# Side-chain replacements in a minibinder against a MerR family regulator

The target was a MerR family DNA-binding transcriptional regulator from unclassified Bacillota, possibly a single domain of it.

Target sequence: MRLHGPDEPVYTIGVAARLLGVNPQTLRQIEREGLLEPARTEANMRLYSQNDLMLLQRICFLVREEGVNLAGVKMILQIESKHGNTTIRYREVTQRVSRGARPDEGNGNS

Starting minibinder sequence: SENLETFAASNKKMYIEQIKRLMEDSKERIEELKEAGKDEEAEEVKKRTKRKRKALIKRKKQIESRIKKEMERQEALAQQ

Co-folded model of the target and the binder:
Amino acid sequence: MRLHGPDEPVYTIGVAARLLGVNPQTLRQIEREGLLEPARTEANMRLYSQNDLMLLQRICFLVREEGVNLAGVKMILQIESKHGNTTIRYREVTQRVSRGARPDEGNGNS
Amino acid sequence: SENLETFAASNKKMYIEQIKRLMEDSKERIEELKEAGKDEEAEEVKKRTKRKRKALIKRKKQIESRIKKEMERQEALAQQ
């Protein structure tokens, strides 16, 4: 019981939100965008696994640090799944998302 | 608590790897720009990289703090 597999859903939305520093509505929006589908209890309550938290952390990183909207995050994750190379994905996506401002990577708030 | 420790370790590894890749990518890009005679653009990449690295370190510390607080919260609840 204490030793849960990385895919076993164990975290409630409240715990996940606290760990990620976001409100639960952000996690619901991420689900609505199709980026992550958590498991559900019989009472229809969301449960997240460790792997879910790592994916959520990656999503939050892209939004917060790279200024990517959720649609762009979806594209990045699809590219990562096909290529498995974060370096290629990082440069390719940054070019697509910030097209029109070559050196202006300090775009927006951080 | 043991799951949170595993998450903390995975999170730390993720940030260390992301910082490493950021610095490697930046070095390659700066070298390309300098070889092309674009020294001003190379300097801009260098400045942006410093800001991104600082932001990654800050986020790593914030996440580690949140994990620690959640571990304390769960321990407190278990002793009630």

All structures, and all judgments of whether a replacement strengthened, weakened or preserved binding, were computed rather than measured.

## 1. Arg73Phe

Arg73Phe, in the binder's second helix, ranked worse than the starting design. The arginine had rested against target Arg18 despite their like charges. Phenylalanine removed that repulsion, but yielded no reliable binding geometry, so contacts could not explain the result. The starting sequence remained the working design.

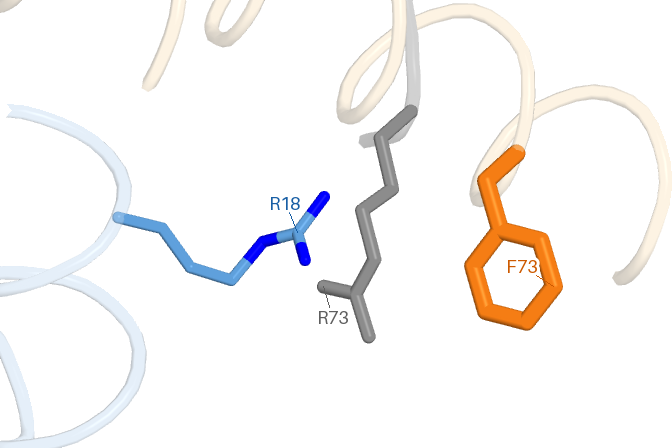
Arg73Phe beside target Arg18, with the old side chain gray, the new one orange and the target's residues blue. Dashes in these pictures mark polar contacts in a single prediction; the text counts only contacts that most of the models share.

## 2. Phe7Trp

In the first helix, Phe7Trp left the ranking essentially unchanged and was not kept. Phenylalanine lay against target Leu53 and Met54, and the larger indole also reached Leu19 and Gln50. Hydrogen bonds from binder Ser10 to target Gln50 and binder Arg21 to target Thr87 disappeared, perhaps offsetting the extra packing.

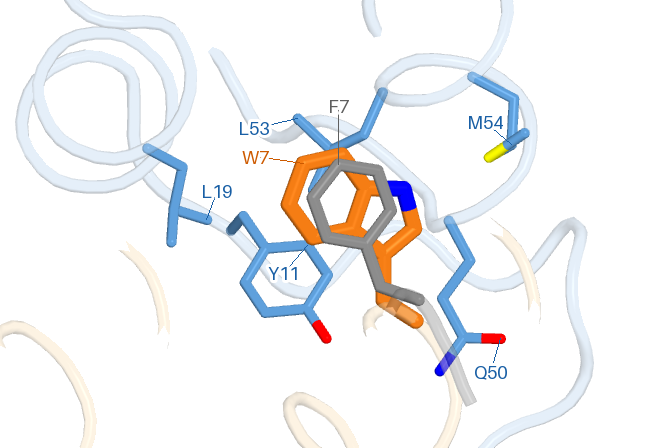
Phe7Trp among target Tyr11, Leu19, Gln50, Leu53 and Met54.

## 3. Asn3Ser

The calculation was indifferent to Asn3Ser, near the start of the first helix, and asparagine stayed. Serine gave up contact with target His4, preserved the backbone hydrogen bond to target Tyr11 and bonded to that residue through its side chain too. These small polar residues appeared interchangeable here.

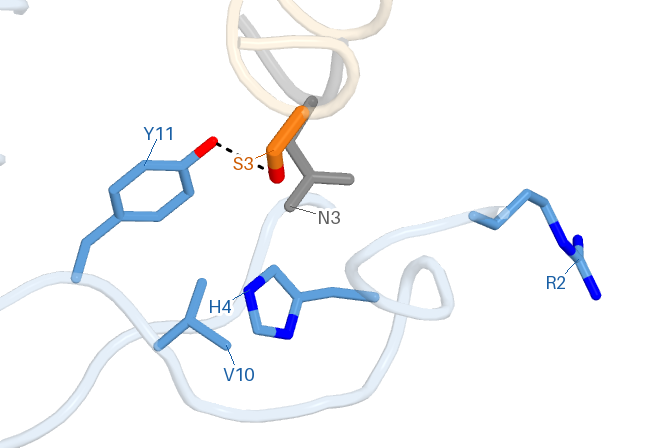
Asn3Ser with target Arg2, His4, Val10 and Tyr11.

## 4. Ser10Asn

Ser10Asn ranked level with the working design and was set aside. This first-helix position exchanged a hydrogen bond to target Gln50 for packing against Met54. Binder Asn3 gained a backbone hydrogen bond to target Gln50, and binder Phe7 reached target Leu19, without net predicted benefit.

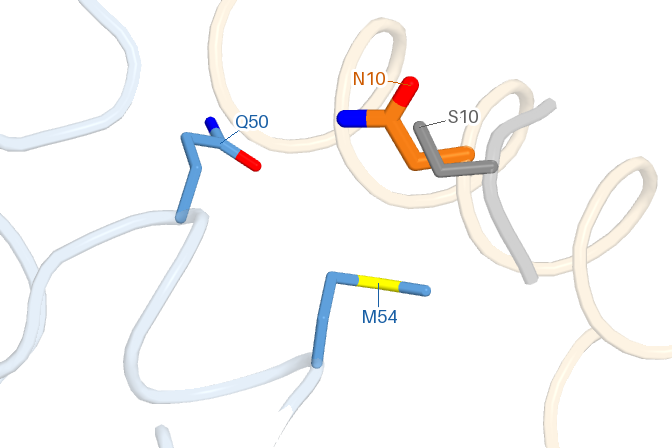
Ser10Asn beside target Gln50 and Met54.

## 5. Thr6Lys and Asp25Glu

Together, the first-helix replacements Thr6Lys and Asp25Glu underperformed in silico and were dropped. Position 6 only grazed target Gln50 before and after, while position 25 went from skimming target Thr87, Tyr90 and Arg91 to skimming Ile88 and Arg89.

The binder shifted, however, parting its Leu4 from target Tyr11, breaking its Arg21 hydrogen bond to target Thr87 and bringing its Lys52 near the likewise positive target Arg91. These indirect changes may explain the decline, which could not be assigned to either replacement.

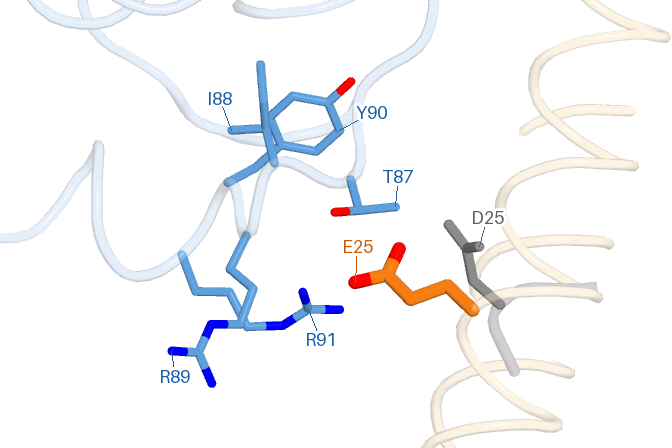
Asp25Glu alongside target Thr87 through Arg91.

## 6. Asn3Phe

Asn3Phe ranked far better and became the working design. Asparagine had touched target His4 and made a backbone hydrogen bond to Tyr11, whereas phenylalanine nestled against target Tyr11, Gln50, Leu53 and Met54. The ring probably buried a largely hydrophobic surface that neither asparagine nor serine could cover.

The binder also repositioned. Its Phe7 gained contact with target Leu19 and Leu20 and a backbone hydrogen bond to Gln57, while its Leu4, Ser10 and Met14 lost their respective contacts with target Tyr11, Gln50 and Met54.

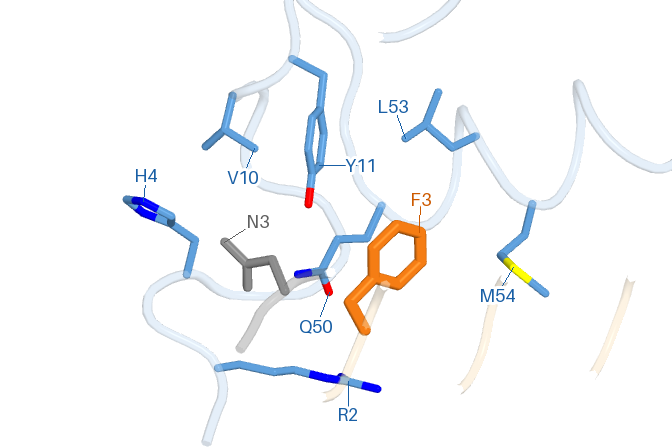
Asn3Phe with nearby target residues, including His4, Tyr11, Gln50, Leu53 and Met54.

## 7. Tyr15Ile

The first-helix replacement Tyr15Ile was expected to hurt binding, so tyrosine was retained. Its ring lay against target Phe61 and Glu65, and it hydrogen-bonded to the glutamate. Isoleucine, shorter and lacking a hydroxyl, made no lasting contact, the likely cause of the decline. Binder Gln18 picked up contact with target Glu65, but binder Arg59 lost its packing there and approached the like charge of target Arg64.

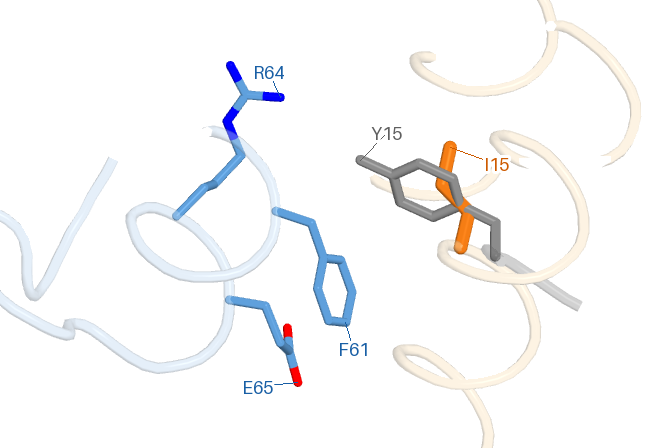
Tyr15Ile facing target Phe61, Arg64 and Glu65.

## 8. Arg66Asn and Lys69Glu

The second-helix pair Arg66Asn and Lys69Glu was favored by the calculation, and both were carried forward. Binder Arg66 had touched target Gly21, and Lys69 had lacked a stable partner. Now Asn66 lay against target Arg18, hydrogen-bonding to its backbone and side chain, while Glu69 formed a salt bridge with it.

Binder Ile63 also reached target Leu20, and binder Arg73 no longer sat close to target Arg18. A less positive binder surface plausibly suited this arginine, although neither replacement was tested alone.

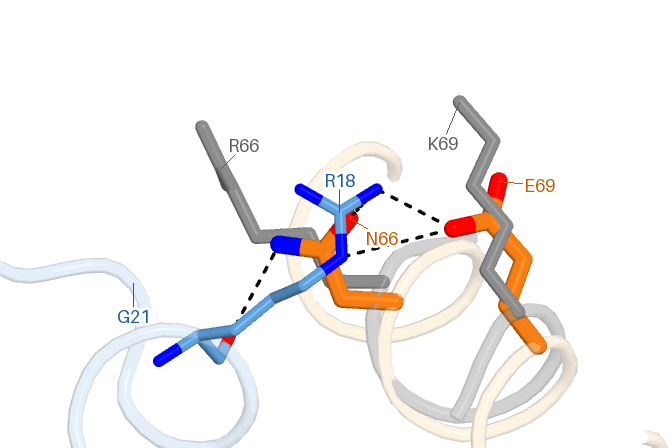
Arg66Asn and Lys69Glu near target Arg18 and Gly21.

## 9. Gln18Arg

Gln18Arg, in the binder's first helix, outperformed the working design in silico and was adopted. Arginine preserved glutamine's contact with target Phe61, adding a hydrogen bond to the backbone of target Glu65 and a salt bridge with target Glu66. Its length and positive charge apparently matched this acidic patch.

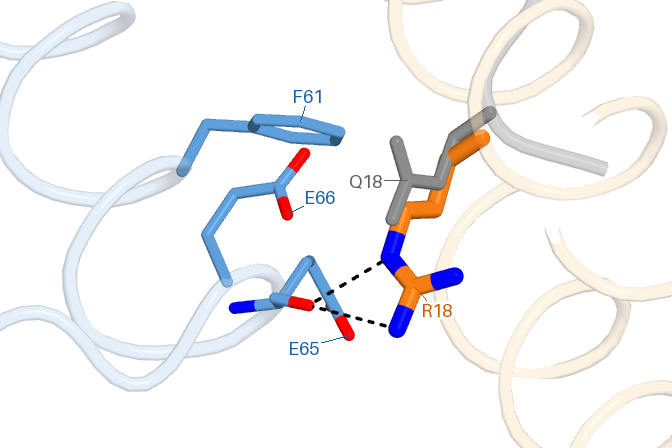
Gln18Arg with target Phe61, Glu65 and Glu66.

## 10. Phe3Lys and Asn11Gln

A variant combining Phe3Lys and Asn11Gln in the first helix ranked worse and was discarded. Lysine still touched target Gln50 and made backbone-mediated hydrogen bonds with it and His4, but abandoned Tyr11, Leu53 and Met54. Binder Gln11 packed against and hydrogen-bonded to target Gln57, which asparagine had merely brushed, and binder Arg21 met target Tyr90. Losing the aromatic packing probably outweighed these gains, though the replacements were not separated.

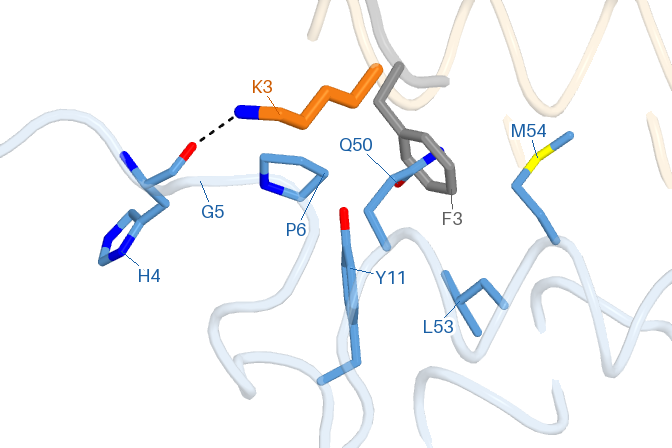
Phe3Lys with surrounding target residues, including His4, Tyr11, Gln50, Leu53 and Met54.

## 11. Met14Leu

Met14Leu was expected neither to help nor to hurt, and methionine stayed. Both side chains reached from the first helix to target Gln57 and Phe61, suggesting that either supplied enough nonpolar bulk.

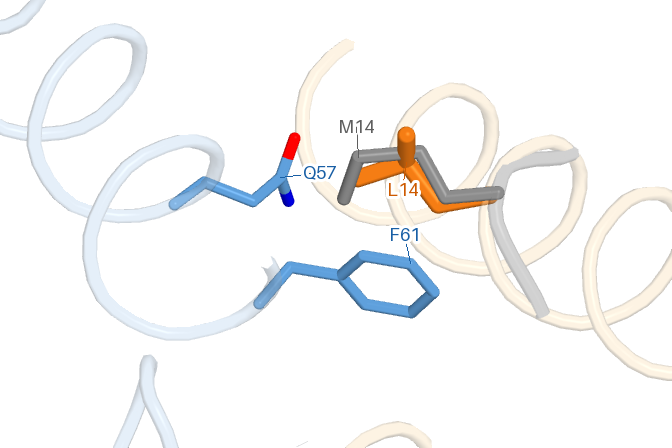
Met14Leu beside target Gln57 and Phe61.

## 12. Glu75Gln

The ranking held steady with Glu75Gln, which was not adopted. Neither residue, late in the second helix, engaged the target consistently, so removing the charge presumably mattered little.

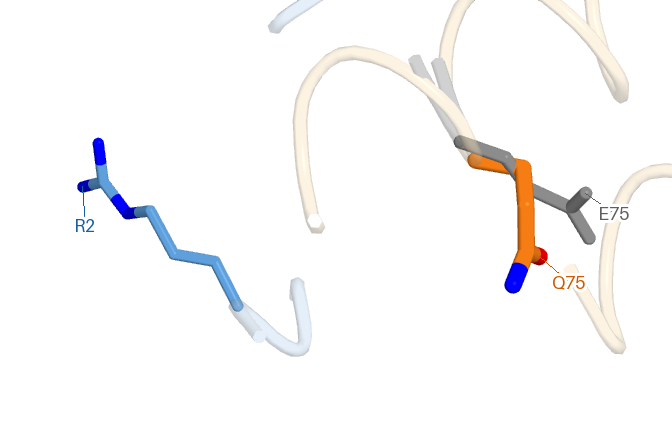
Glu75Gln shown with target Arg2.

## 13. Asn66Glu

Asn66Glu performed comparably in silico, leaving the working design unchanged. Glutamate still leaned on target Arg18, but asparagine's hydrogen bonds vanished, as did the salt bridge from binder Glu69. Those interactions thus seemed dispensable, perhaps because general attraction between the added negative charge and the arginine compensated.

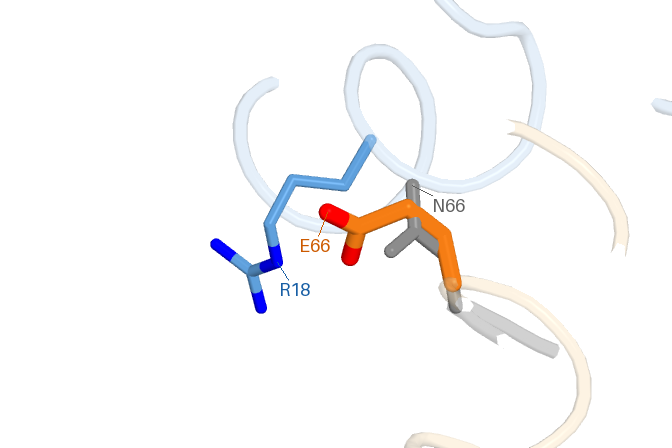
Asn66Glu next to target Arg18.

## 14. Gln74Lys

Gln74Lys, in the second helix, made no appreciable difference to the ranking and was left out. Glutamine had hydrogen-bonded to target Tyr11, which lysine scarcely reached. That bond apparently contributed little.

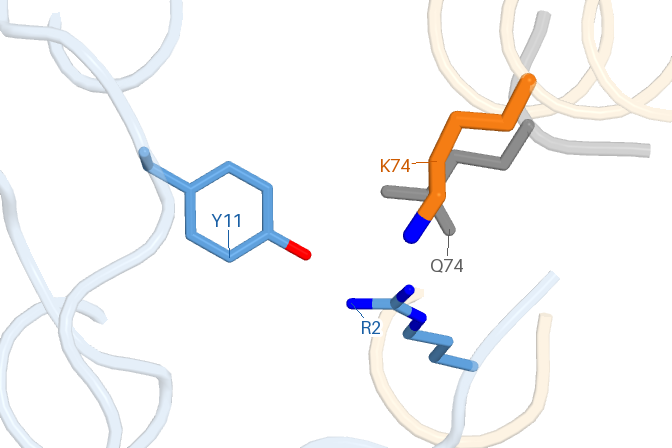
Gln74Lys near target Arg2 and Tyr11.

## 15. Arg21Gly

The calculation neither favored nor disfavored Arg21Gly, and arginine remained. Glycine forfeited a salt bridge with target Glu66 and most of the contact with target Arg91. Although glycine also tends to destabilize helices, no cost emerged at this first-helix position, a result the contacts did not explain.

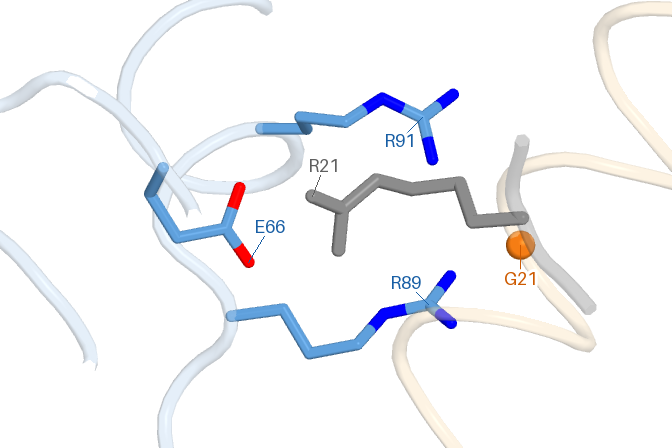
Arg21Gly with target Glu66, Arg89 and Arg91.

## 16. Ser10His

Ser10His ranked on a par with the working design and was not retained. Serine, by now hydrogen-bonded to target Gln57, gave way to a ring resting against target Met54. As with asparagine earlier, exchanging a polar bond for packing looked like an even trade.

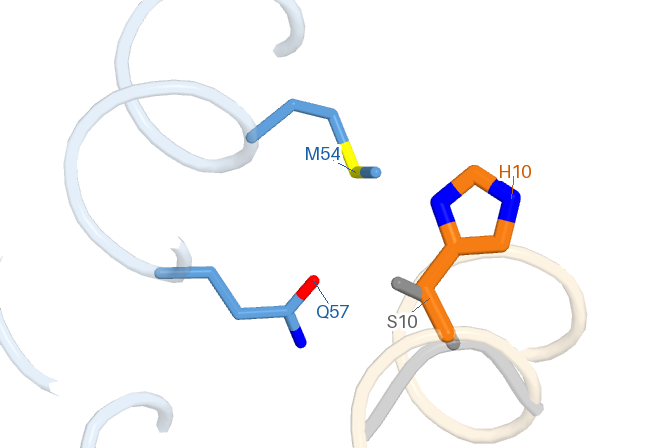
Ser10His beside target Met54 and Gln57.

## 17. Asn66Ile

Asn66Ile was disfavored by the calculation and rejected. Isoleucine touched target Arg18 and Leu19 but lacked asparagine's hydrogen bonds, and binder Ile63 lost contact with target Leu20. Since glutamate had shed the same bonds without penalty, likelier causes were the lost Ile63 packing or a branched, nonpolar group beside the charged arginine.

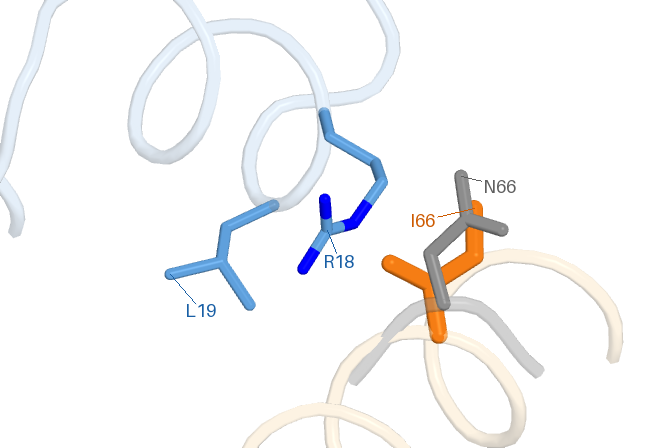
Asn66Ile next to target Arg18 and Leu19.

## The resulting design and the target's preferences

The best design carried Asn3Phe, Gln18Arg, Arg66Asn and Lys69Glu. It ranked far better than the start, and its interface was predicted with confidence.

Final sequence: SEFLETFAASNKKMYIERIKRLMEDSKERIEELKEAGKDEEAEEVKKRTKRKRKALIKRKKQIESNIKEEMERQEALAQQ

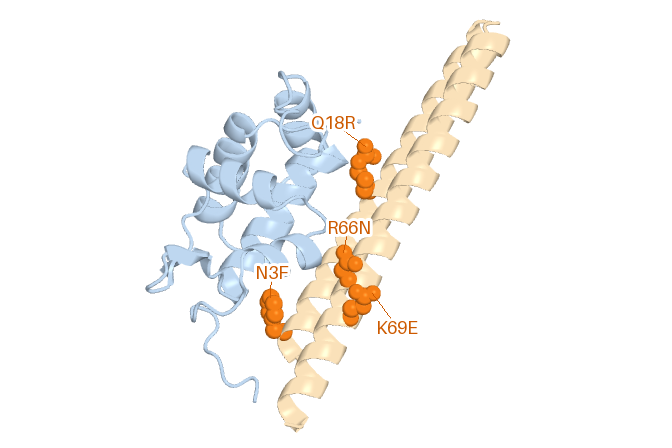
The whole final complex, with the target pale blue, the binder pale orange and side chains that differ from the start as orange spheres.

Above all, the predictions favored covering the target's hydrophobic surface, with phenylalanine at binder position 3 against target Tyr11, Leu53 and Met54, and neighboring binder Phe7 extending to target Leu19 and Leu20. Around target Phe61, Glu65 and Glu66, they favored side chains combining packing with polar bonding: tyrosine at binder position 15 and arginine at 18. Opposite target Arg18, they preferred a polar or acidic surface, with asparagine or glutamate at binder position 66 alongside glutamate at 69.

Binder positions 7, 10, 14, 21, 74 and 75 tolerated the replacements tried, so a modelled contact did not always signal an important one. The predictions argued against isoleucine at 15 or 66, phenylalanine at 73, and the pairs Thr6Lys with Asp25Glu and Phe3Lys with Asn11Gln. Overall, they favored aromatic bulk where the target was nonpolar, and hydrogen bonding or complementary charge where it was charged.